# Varying a nanobody against a nucleotidyltransferase domain protein

The target is a nucleotidyltransferase domain-containing protein from an Omnitrophica bacterium.

Target sequence, possibly one domain of the protein: MLKTEAPIGQIVNEVADFLSKYIKVNKLILFGSYGSGNPSKESDFDIAVISEDLEKMTILERMKLFSKAAILVDSRVELKGFGRSEFLKPEKASLLKMIKEEGKVVYSD

Starting nanobody, numbered sequentially along the chain: QVQLVESGGGLVQVGGSLRLSCVVSGSDFSLYSVGWYRQAPGKRREMVADIYRNGGTFYAGSVKGRFTISRDNAKKTSYLQMNNVKPEDTGVYYCRLNFNKPYWGQGTQVTVSS

Folding the sequences together gives this model.
Amino acid sequence: MLKTEAPIGQIVNEVADFLSKYIKVNKLILFGSYGSGNPSKESDFDIAVISEDLEKMTILERMKLFSKAAILVDSRVELKGFGRSEFLKPEKASLLKMIKEEGKVVYSD
Amino acid sequence: QVQLVESGGGLVQVGGSLRLSCVVSGSDFSLYSVGWYRQAPGKRREMVADIYRNGGTFYAGSVKGRFTISRDNAKKTSYLQMNNVKPEDTGVYYCRLNFNKPYWGQGTQVTVSS
């Protein structure tokens, strides 16, 4: 049986390394498949990207960068970007607030 | 333990070609991305090219179109084919194995002469 999967820790490090070519990565936070209830073997790796540089990027620029990361690193990666300032003071009842309180920090600068 | 050994460096004339090799031992090579970096005297080490587990590649703008990174998982080896070299390509070239932290080789010197 061929091994076709890298461990999540390896994937996180590769995501951080790739993104760092373009932006300063402050944190990567793994948040689970909370919307789907329970991840399957083909579930996405939902990773929040906290970066001060994302505040300067258009939505299209972010989408292009994150798509390239998924293509190069692992197609199961799904990235959601957040600015550093909004991470410090997230809106009530927001996805970001849930990520900050319940997510697992898997990379920090 | 993981060891990376670069080879293939040397003197090359401007416009010429050179192929660098990085042999990795002590690891399951197929599970890792591989990078090539270089450092010129008095400068910081800079990324040159990366090749990912799925074979996807990324190049620094200064070498795109001239250099080609590749890998052979059976031989646990990454190659950097350097074509149309320029004086600014002079430096020590390192391979890097990206895991939970970086592993580096000792480097191989490339010198571009006119």
């Amino acid at each position: 049986m061929l091994k076709t999967e890298a461990p999540i820790g390896q994937i996180v490090n590769e995501v951080a390394d790739f993104l760092s070519k373009y932006i300063k990565v402050n944190k990567l936070i793994l948040f689970g498949s909370y919307g789907s209830g329970n991840p399957s073997k083909e579930s996405d790796f939902d990773i929040a990207v906290i970066s001060e540089d994302l505040e300067k990027m258009t939505i299209l620029e972010r989408m292009k960068l994150f798509s390239k990361a998924a293509i190069l690193v692992d197609s199961r990666v799904e990235l959601k970007g957040f600015g550093r300032s909004e991470f410090l003071k997230p809106e009530k009842a927001s996805l970001l607030k849930m990520i900050k309180e319940e997510g697992k920090v898997v990379y920090s600068d | 333990q993981v060891q990376l050994v670069e080879s293939g460096g040397g003197l090359v004339q401007v416009g010429g070609s050179l192929r660098l090799s990085c042999v990795v031992s002590g690891s399951d090579f197929s599970l890792y991305s591989v990078g090539w970096y270089r450092q010129a005297p008095g400068k910081r080490r800079e990324m040159v090219a990366d090749i990912y587990r799925n074979g996807g590649t990324f190049y620094a703008g200064s070498v795109k179109g001239r250099f080609t990174i590749s890998r052979d998982n059976a031989k646990k080896t990454s190659y950097l084919q350097m074509n149309n070299v320029k004086p600014e390509d002079t430096g020590v070239y390192y391979c890097r194995l990206n895991f939970n932290k970086p592993y580096w080789g000792q480097g191989t010197q490339v010198t571009v002469s006119s």

All structures and binding changes here come from a computational model that scores predicted interfaces; none is measured.

## 1. L31F and Y52L

Nanobody L31, in CDR1, grazes target Q10 and E14, while Y52, in CDR2, packs against target L72 and V73. With L31F and Y52L, predicted affinity falls sharply, and the model finds no reliable binding pose. Leucine may be a poor substitute for tyrosine's broad ring, but either change could be responsible.

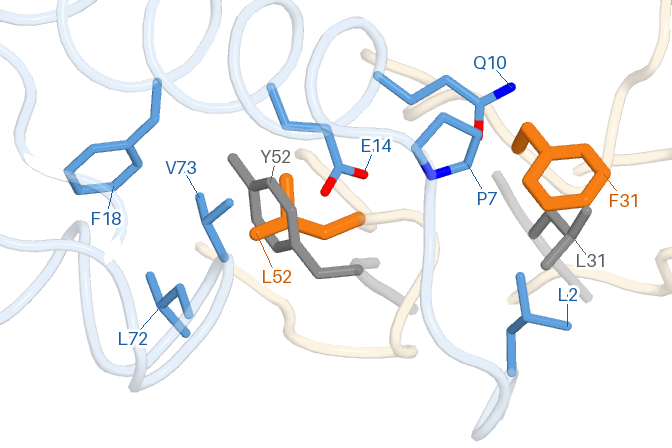
Y52L and L31F near target Q10, E14, L72 and V73, with old side chains gray, new ones orange and target residues blue. Each close-up shows one of several predicted models, with close polar atoms joined by dashes; a bond that most other predictions lack is treated as absent in the text.

## 2. S33Y, F58Y and N98H

S33 in CDR1 hydrogen-bonds to target E14, F58 in CDR2 rests against target F18, K21 and Y22, and the backbone of N98 in CDR3 bonds to target Q10. The variant carrying S33Y, F58Y and N98H is expected to be a much weaker binder. Its placement is uncertain. All three side chains grow, so crowding is a possible cause.

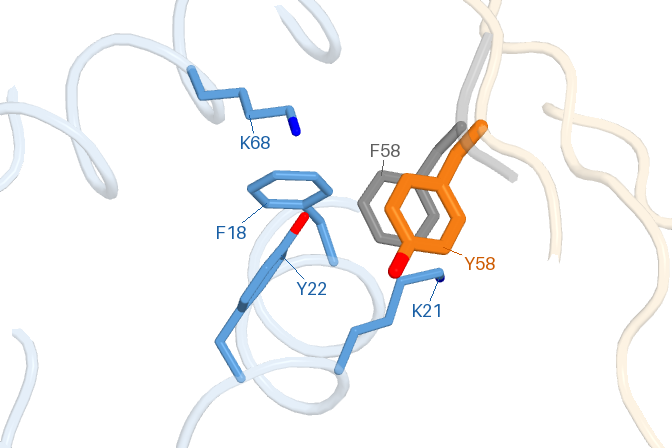
F58Y beside target F18, K21 and Y22.

## 3. T57I, F58L and N98L

T57 in CDR2 brushes target L72, F58 lies against target F18, K21 and Y22, and N98 makes its backbone bond to target Q10. With T57I, F58L and N98L, predicted affinity increases, and this variant becomes the running best.

I57 still only brushes target L72, but L58 packs against target F18 and L72, and L98 against target E14 and D17. Nanobody Y52 now also reaches target F18, while several backbone hydrogen bonds rearrange. A closer fit around the hydrophobic F18/L72 patch may explain the gain, though the changes share the credit.

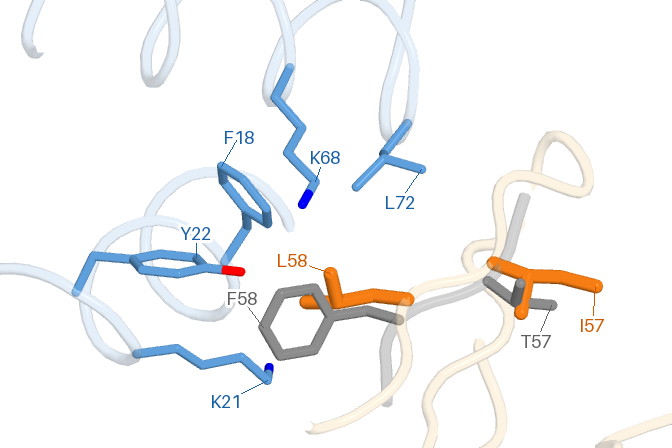
F58L and T57I near target F18, K21, Y22 and L72.

## 4. N54D and F99L

N54 in CDR2 packs against target V73 and hydrogen-bonds to its backbone. F99 in CDR3 leans on target Q10, and its backbone bonds to target N13. Together, N54D and F99L are expected to reduce affinity greatly, and no convincing pose emerges. Aspartate lacks asparagine's side-chain hydrogen-bond donor and brings negative charge near target D74, so it is a plausible but unproven cause.

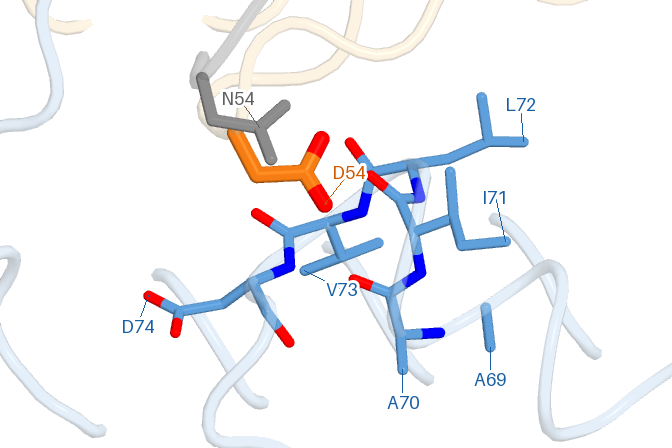
N54D laid onto the earlier design's pose, near target I71, V73 and D74.

## 5. Y52H, R53Q and L58M

In CDR2, Y52 contacts target E14, F18, L72 and V73 and hydrogen-bonds to target K21. R53 touches target A6 and makes a backbone bond to target E14, and L58 sits against target F18 and L72. The combination of Y52H, R53Q and L58M is far inferior by the score, with no dependable pose. Shrinking the ring and removing a positive charge near acidic E14 could both contribute.

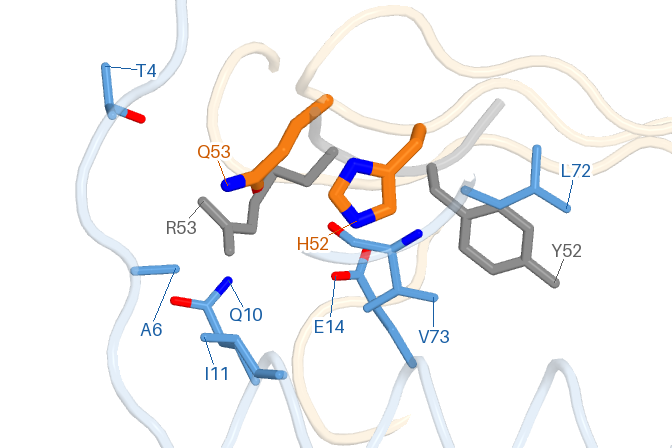
Y52H and R53Q placed on the earlier pose, near target A6, E14, L72 and V73.

## 6. N54R, G56N and L98N

N54 bonds to the backbone of target V73, G56 in CDR2 lightly touches target L72, and L98 packs against target E14 and D17. After N54R, G56N and L98N, predicted affinity is about the same, and the running best stays.

R54 only skims target V73 and D74, and Y52 loses its bond to target K21. However, N56 bonds to the backbone of target I71 and L72, and N98 to target N13. Gains and losses may cancel.

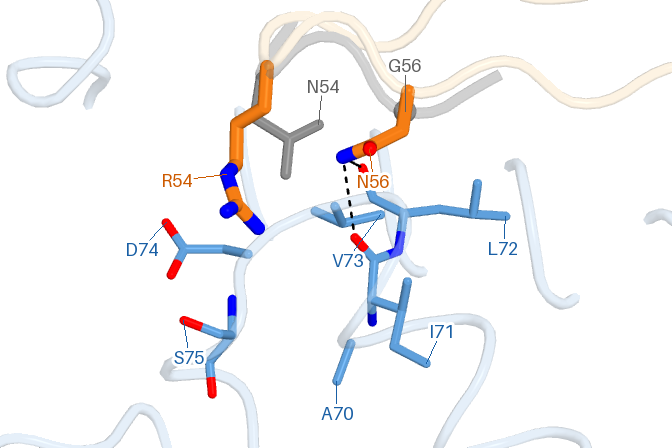
N54R and G56N beside target I71, L72, V73 and D74.

## 7. L31K, Y52T and R96P

L31 grazes target Q10, Y52 spans the target surface from E14 to V73 across the two helices, and R96 in CDR3 forms a salt bridge with target D17. Predicted affinity decreases steeply with L31K, Y52T and R96P, and the complex cannot be modelled reliably. Threonine probably cannot cover the ring's footprint, while proline removes the charge and may distort the backbone.

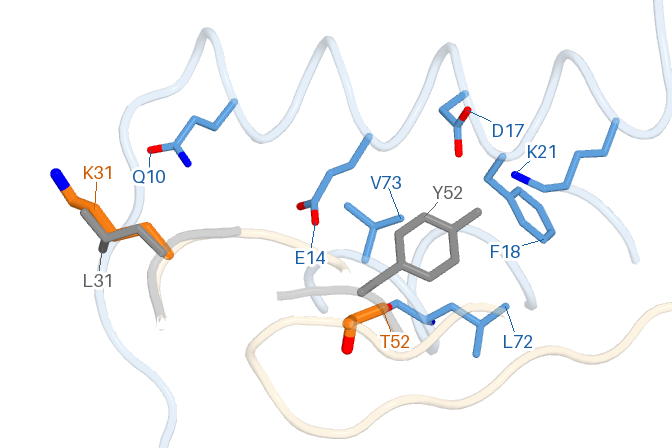
Y52T and L31K overlaid on the earlier pose, with target Q10, E14, F18 and L72.

## 8. G56F, L58K and R96K

G56 sits at the edge of target L72, L58 packs against target F18 and L72, and R96 pairs with target D17. The variant with G56F, L58K and R96K is expected to be a far weaker binder, and its pose is unresolved. Lysine at 58 would put a charge on a hydrophobic patch near positive target K21, though the bulk at 56 or the shorter reach at 96 could also matter.

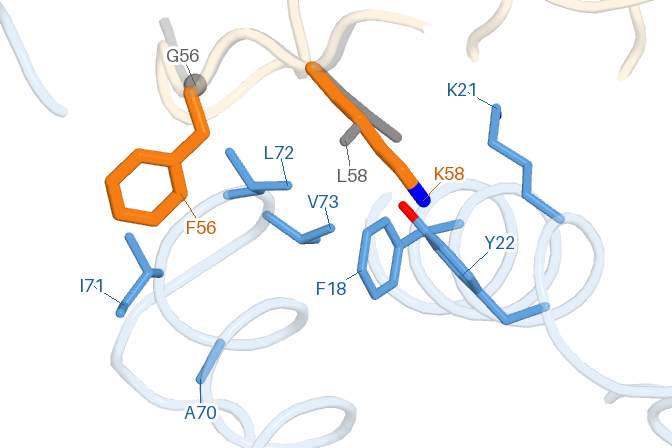
L58K and G56F set on the earlier pose, near target F18, K21 and L72.

## 9. Y52S and F99I

Y52 covers target E14, F18, L72 and V73 and bonds to target K21, while F99 contacts target Q10 and N13. With Y52S and F99I, predicted affinity falls a long way, and no trustworthy pose is found. Serine keeps a hydroxyl but has neither tyrosine's reach nor its packing surface. That is a likely cost, although F99I may add to it.

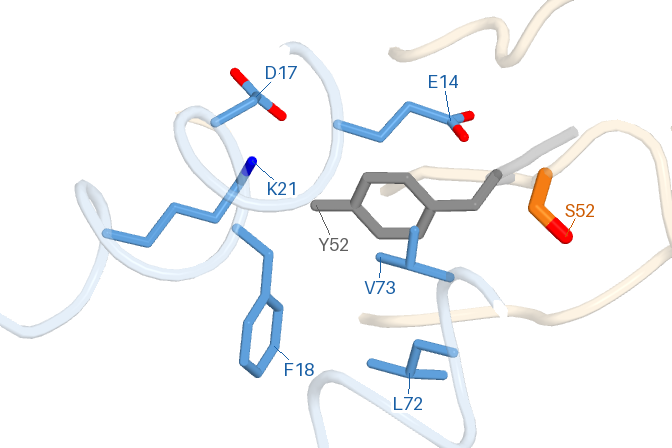
Y52S superimposed on the earlier pose, among target E14, F18, K21, L72 and V73.

## 10. L31K

L31, in light contact with target Q10, becomes lysine. Predicted affinity barely moves, so the change is not kept. K31 touches target Q10 just as lightly, and F99 loses its backbone bond to target N13. This tolerance suggests that the drop in variant 7 comes from Y52T, R96P or both.

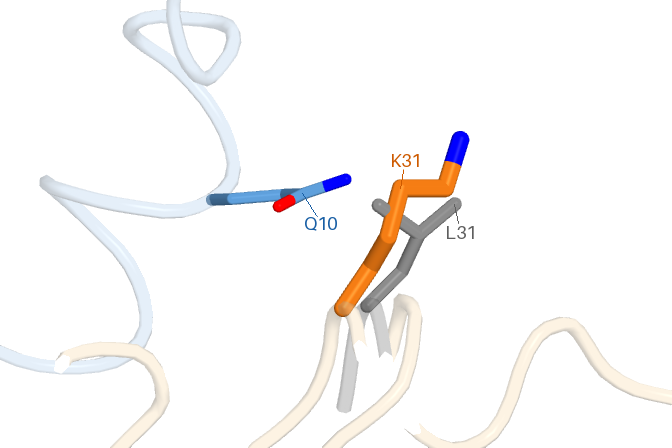
L31K next to target Q10.

## 11. F99K and N100H

In CDR3, F99 packs against target Q10 and bonds through its backbone to target N13, which nanobody N100 just touches. With F99K and N100H, predicted affinity rises, giving a new running best.

K99 keeps the backbone bond but loses the packing, and H100 remains marginal. These contacts do not explain the gain. Lysine may simply suit a polar helix face that carries acidic E14 and D17.

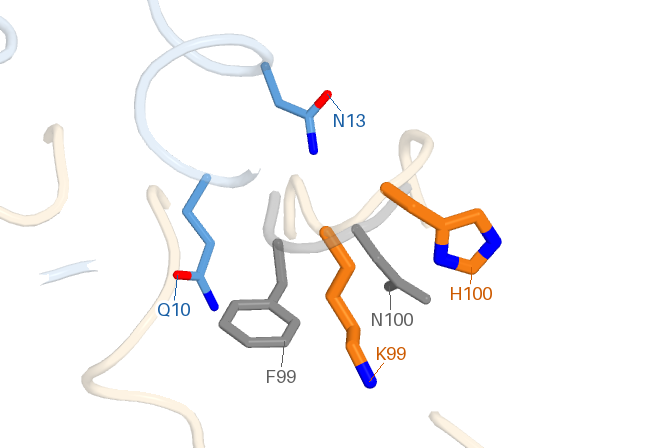
F99K and N100H beside target Q10 and N13.

## 12. Y52N and L98Q

Y52 packs against target E14, F18, L72 and V73, and L98 against target D17. Making Y52N and L98Q is expected to reduce affinity severely, and leaves the pose undetermined. An amide at 98 is tolerated in variant 6, so suspicion falls mainly on the lost tyrosine.

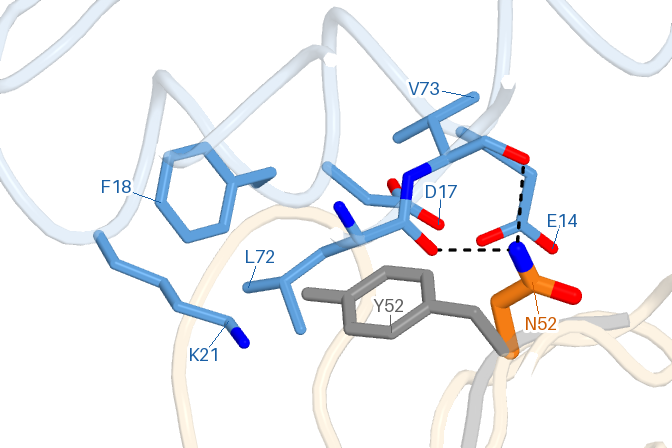
Y52N near target E14, F18, L72 and V73.

## 13. S30T

S30 in CDR1 has no steady contact with the target. S30T leaves predicted affinity essentially unchanged and is not carried forward. Threonine makes no lasting contact either, so its extra methyl group probably has nothing to pack against.

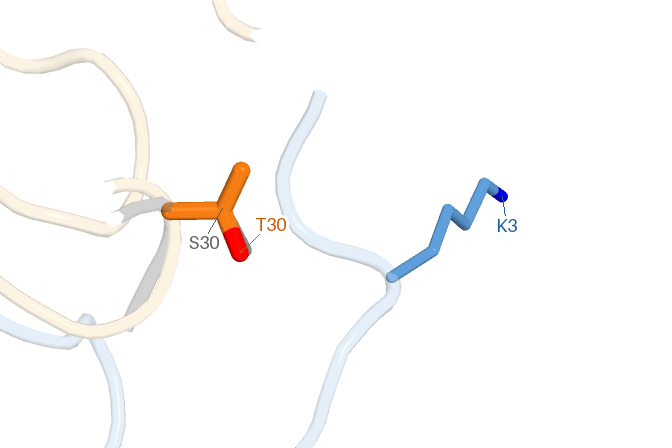
S30T with target K3.

## 14. Y32S, Y52W and L58I

Y32 in CDR1 packs against target Q10, Y52 against target E14, F18, L72 and V73, and L58 against target F18, K21 and L72. With Y32S, Y52W and L58I, the variant is much inferior by the score.

S32 scarcely reaches target Q10, but W52 keeps tyrosine's partners and adds target K21, and I58 keeps leucine's. R53 trades its backbone bond to target E14 for a salt bridge, and N54 loses its bond to target V73. The contacts do not clearly account for so large a drop; touching the same residues need not mean fitting them equally well.

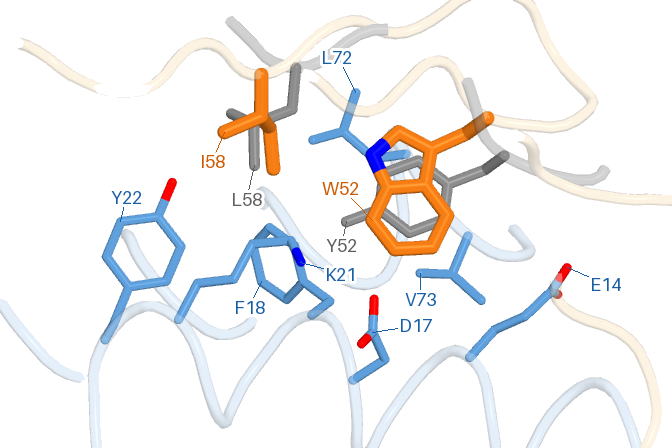
Y52W and L58I against target E14, F18, K21, L72 and V73.

## 15. Y52M

Y52, packed against target E14, F18, L72 and V73, becomes methionine. Predicted affinity decreases drastically, and no credible pose remains. This lone change shows that hydrophobicity is not enough at 52. Tyrosine's flat, rigid ring and hydroxyl probably provide a fit that a flexible chain cannot.

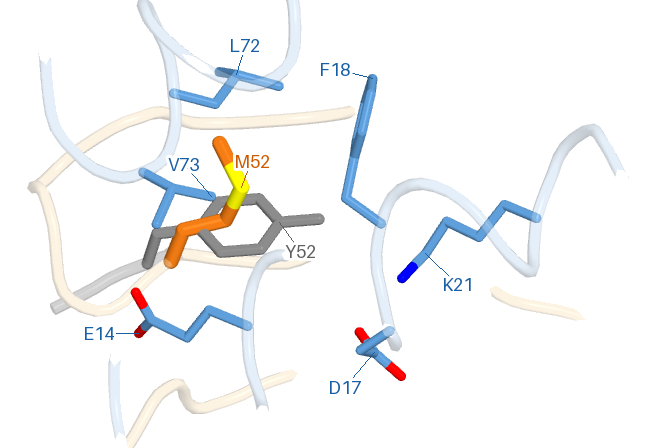
Y52M laid onto the earlier pose, among target E14, F18, L72 and V73.

## 16. H100N

H100, in slight contact with target N13, reverts to asparagine. The variant is level by the score, and the running best keeps histidine. N100 is equally peripheral, which points to F99K as the main source of the gain in variant 11.

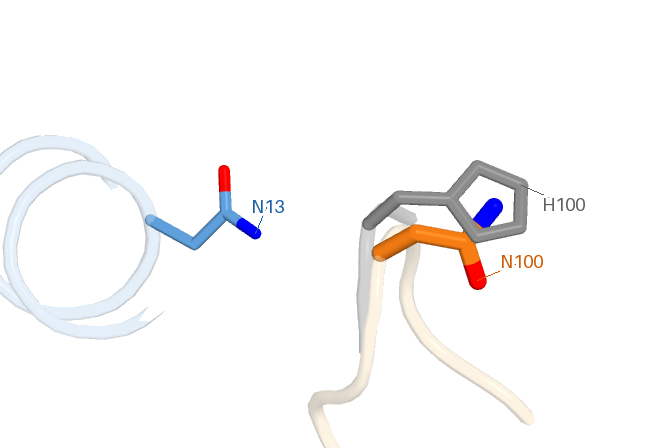
H100N beside target N13.

## 17. S33Y, D50E and G56M

S33 now only grazes target E14, and G56 grazes target L72. D50 in CDR2 forms a salt bridge with target K21 while lying near the like charge of target D17. With S33Y, D50E and G56M, predicted affinity falls heavily.

Y33 packs against target E14, M56 against target L72, and E50 keeps the same charged neighbours. R53 gains a salt bridge to target E14, but Y52 loses its packing on target E14, F18 and V73. The larger side chains may push the ring out of place.

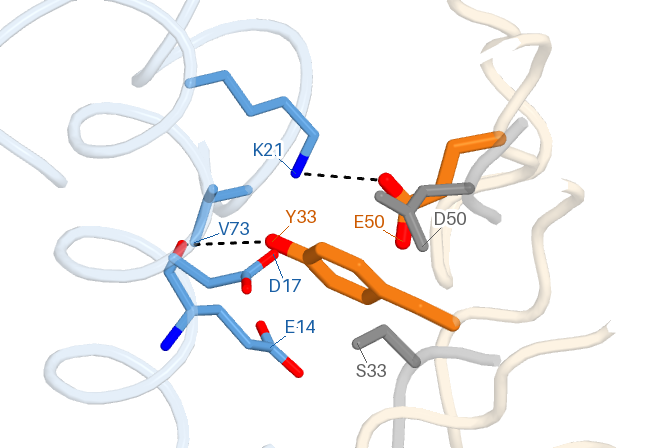
D50E and S33Y near target E14, D17 and K21.

## 18. S33I

S33, at the fringe of target E14, becomes isoleucine. This change is expected to enhance affinity, and it enters the running best.

I33 packs against target E14, presumably along its carbon chain. R53 gains a salt bridge to target E14 and a bond to the backbone of target V73, and the backbone of L31 bonds to target Q10. Y32 releases target Q10, and Y52 releases target E14 and F18 but, unlike in variant 17, keeps V73. Isoleucine may fill space without the crowding suspected in both S33Y variants.

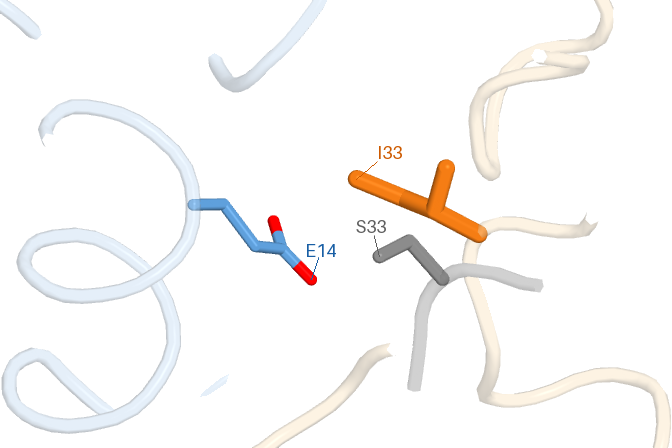
S33I against target E14.

## What this target wants from a binder

The overall best design carries S33I, T57I, F58L, N98L, F99K and N100H. It has a confidently modelled interface and is expected to be a much stronger binder than the starting nanobody.

Final sequence: QVQLVESGGGLVQVGGSLRLSCVVSGSDFSLYIVGWYRQAPGKRREMVADIYRNGGILYAGSVKGRFTISRDNAKKTSYLQMNNVKPEDTGVYYCRLLKHKPYWGQGTQVTVSS

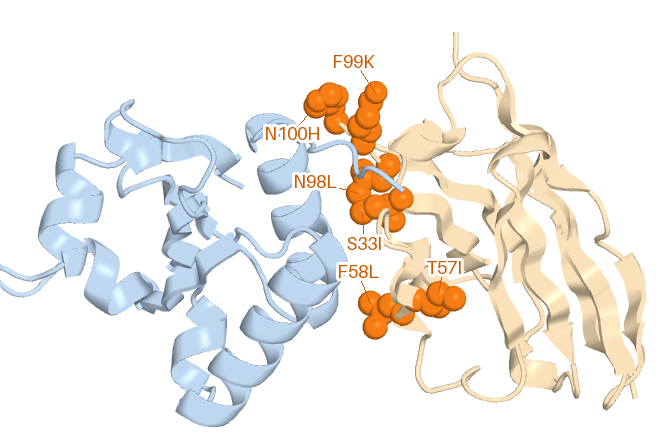
The whole final complex, with the target pale blue, the nanobody pale orange and side chains that differ from the start as orange spheres.

The predictions favor keeping tyrosine at nanobody position 52, where it packs against target L72 and V73 and hydrogen-bonds to target K21. Every variant replacing it scores far lower, although only methionine is tested alone. Around it, the model favors medium-sized aliphatic side chains: I33 against target E14 and, on evidence from combined changes, L58 against target F18 and L98 against target D17.

The favored design also matches the target's charges, pairing D50 with target K21, R53 with target E14 and R96 with target D17, while N54 bonds to the backbone of target I71. None of these positions is tested alone. Lysine is preferred to phenylalanine at 99, whereas positions 30, 31 and 100 tolerate the single changes tried.

The clearest thing to avoid is losing Y52. Less certainly, the predictions disfavor tyrosine at 33, large hydrophobic groups at 56, lysine at 58, negative charge at 54 and replacement of either interface arginine.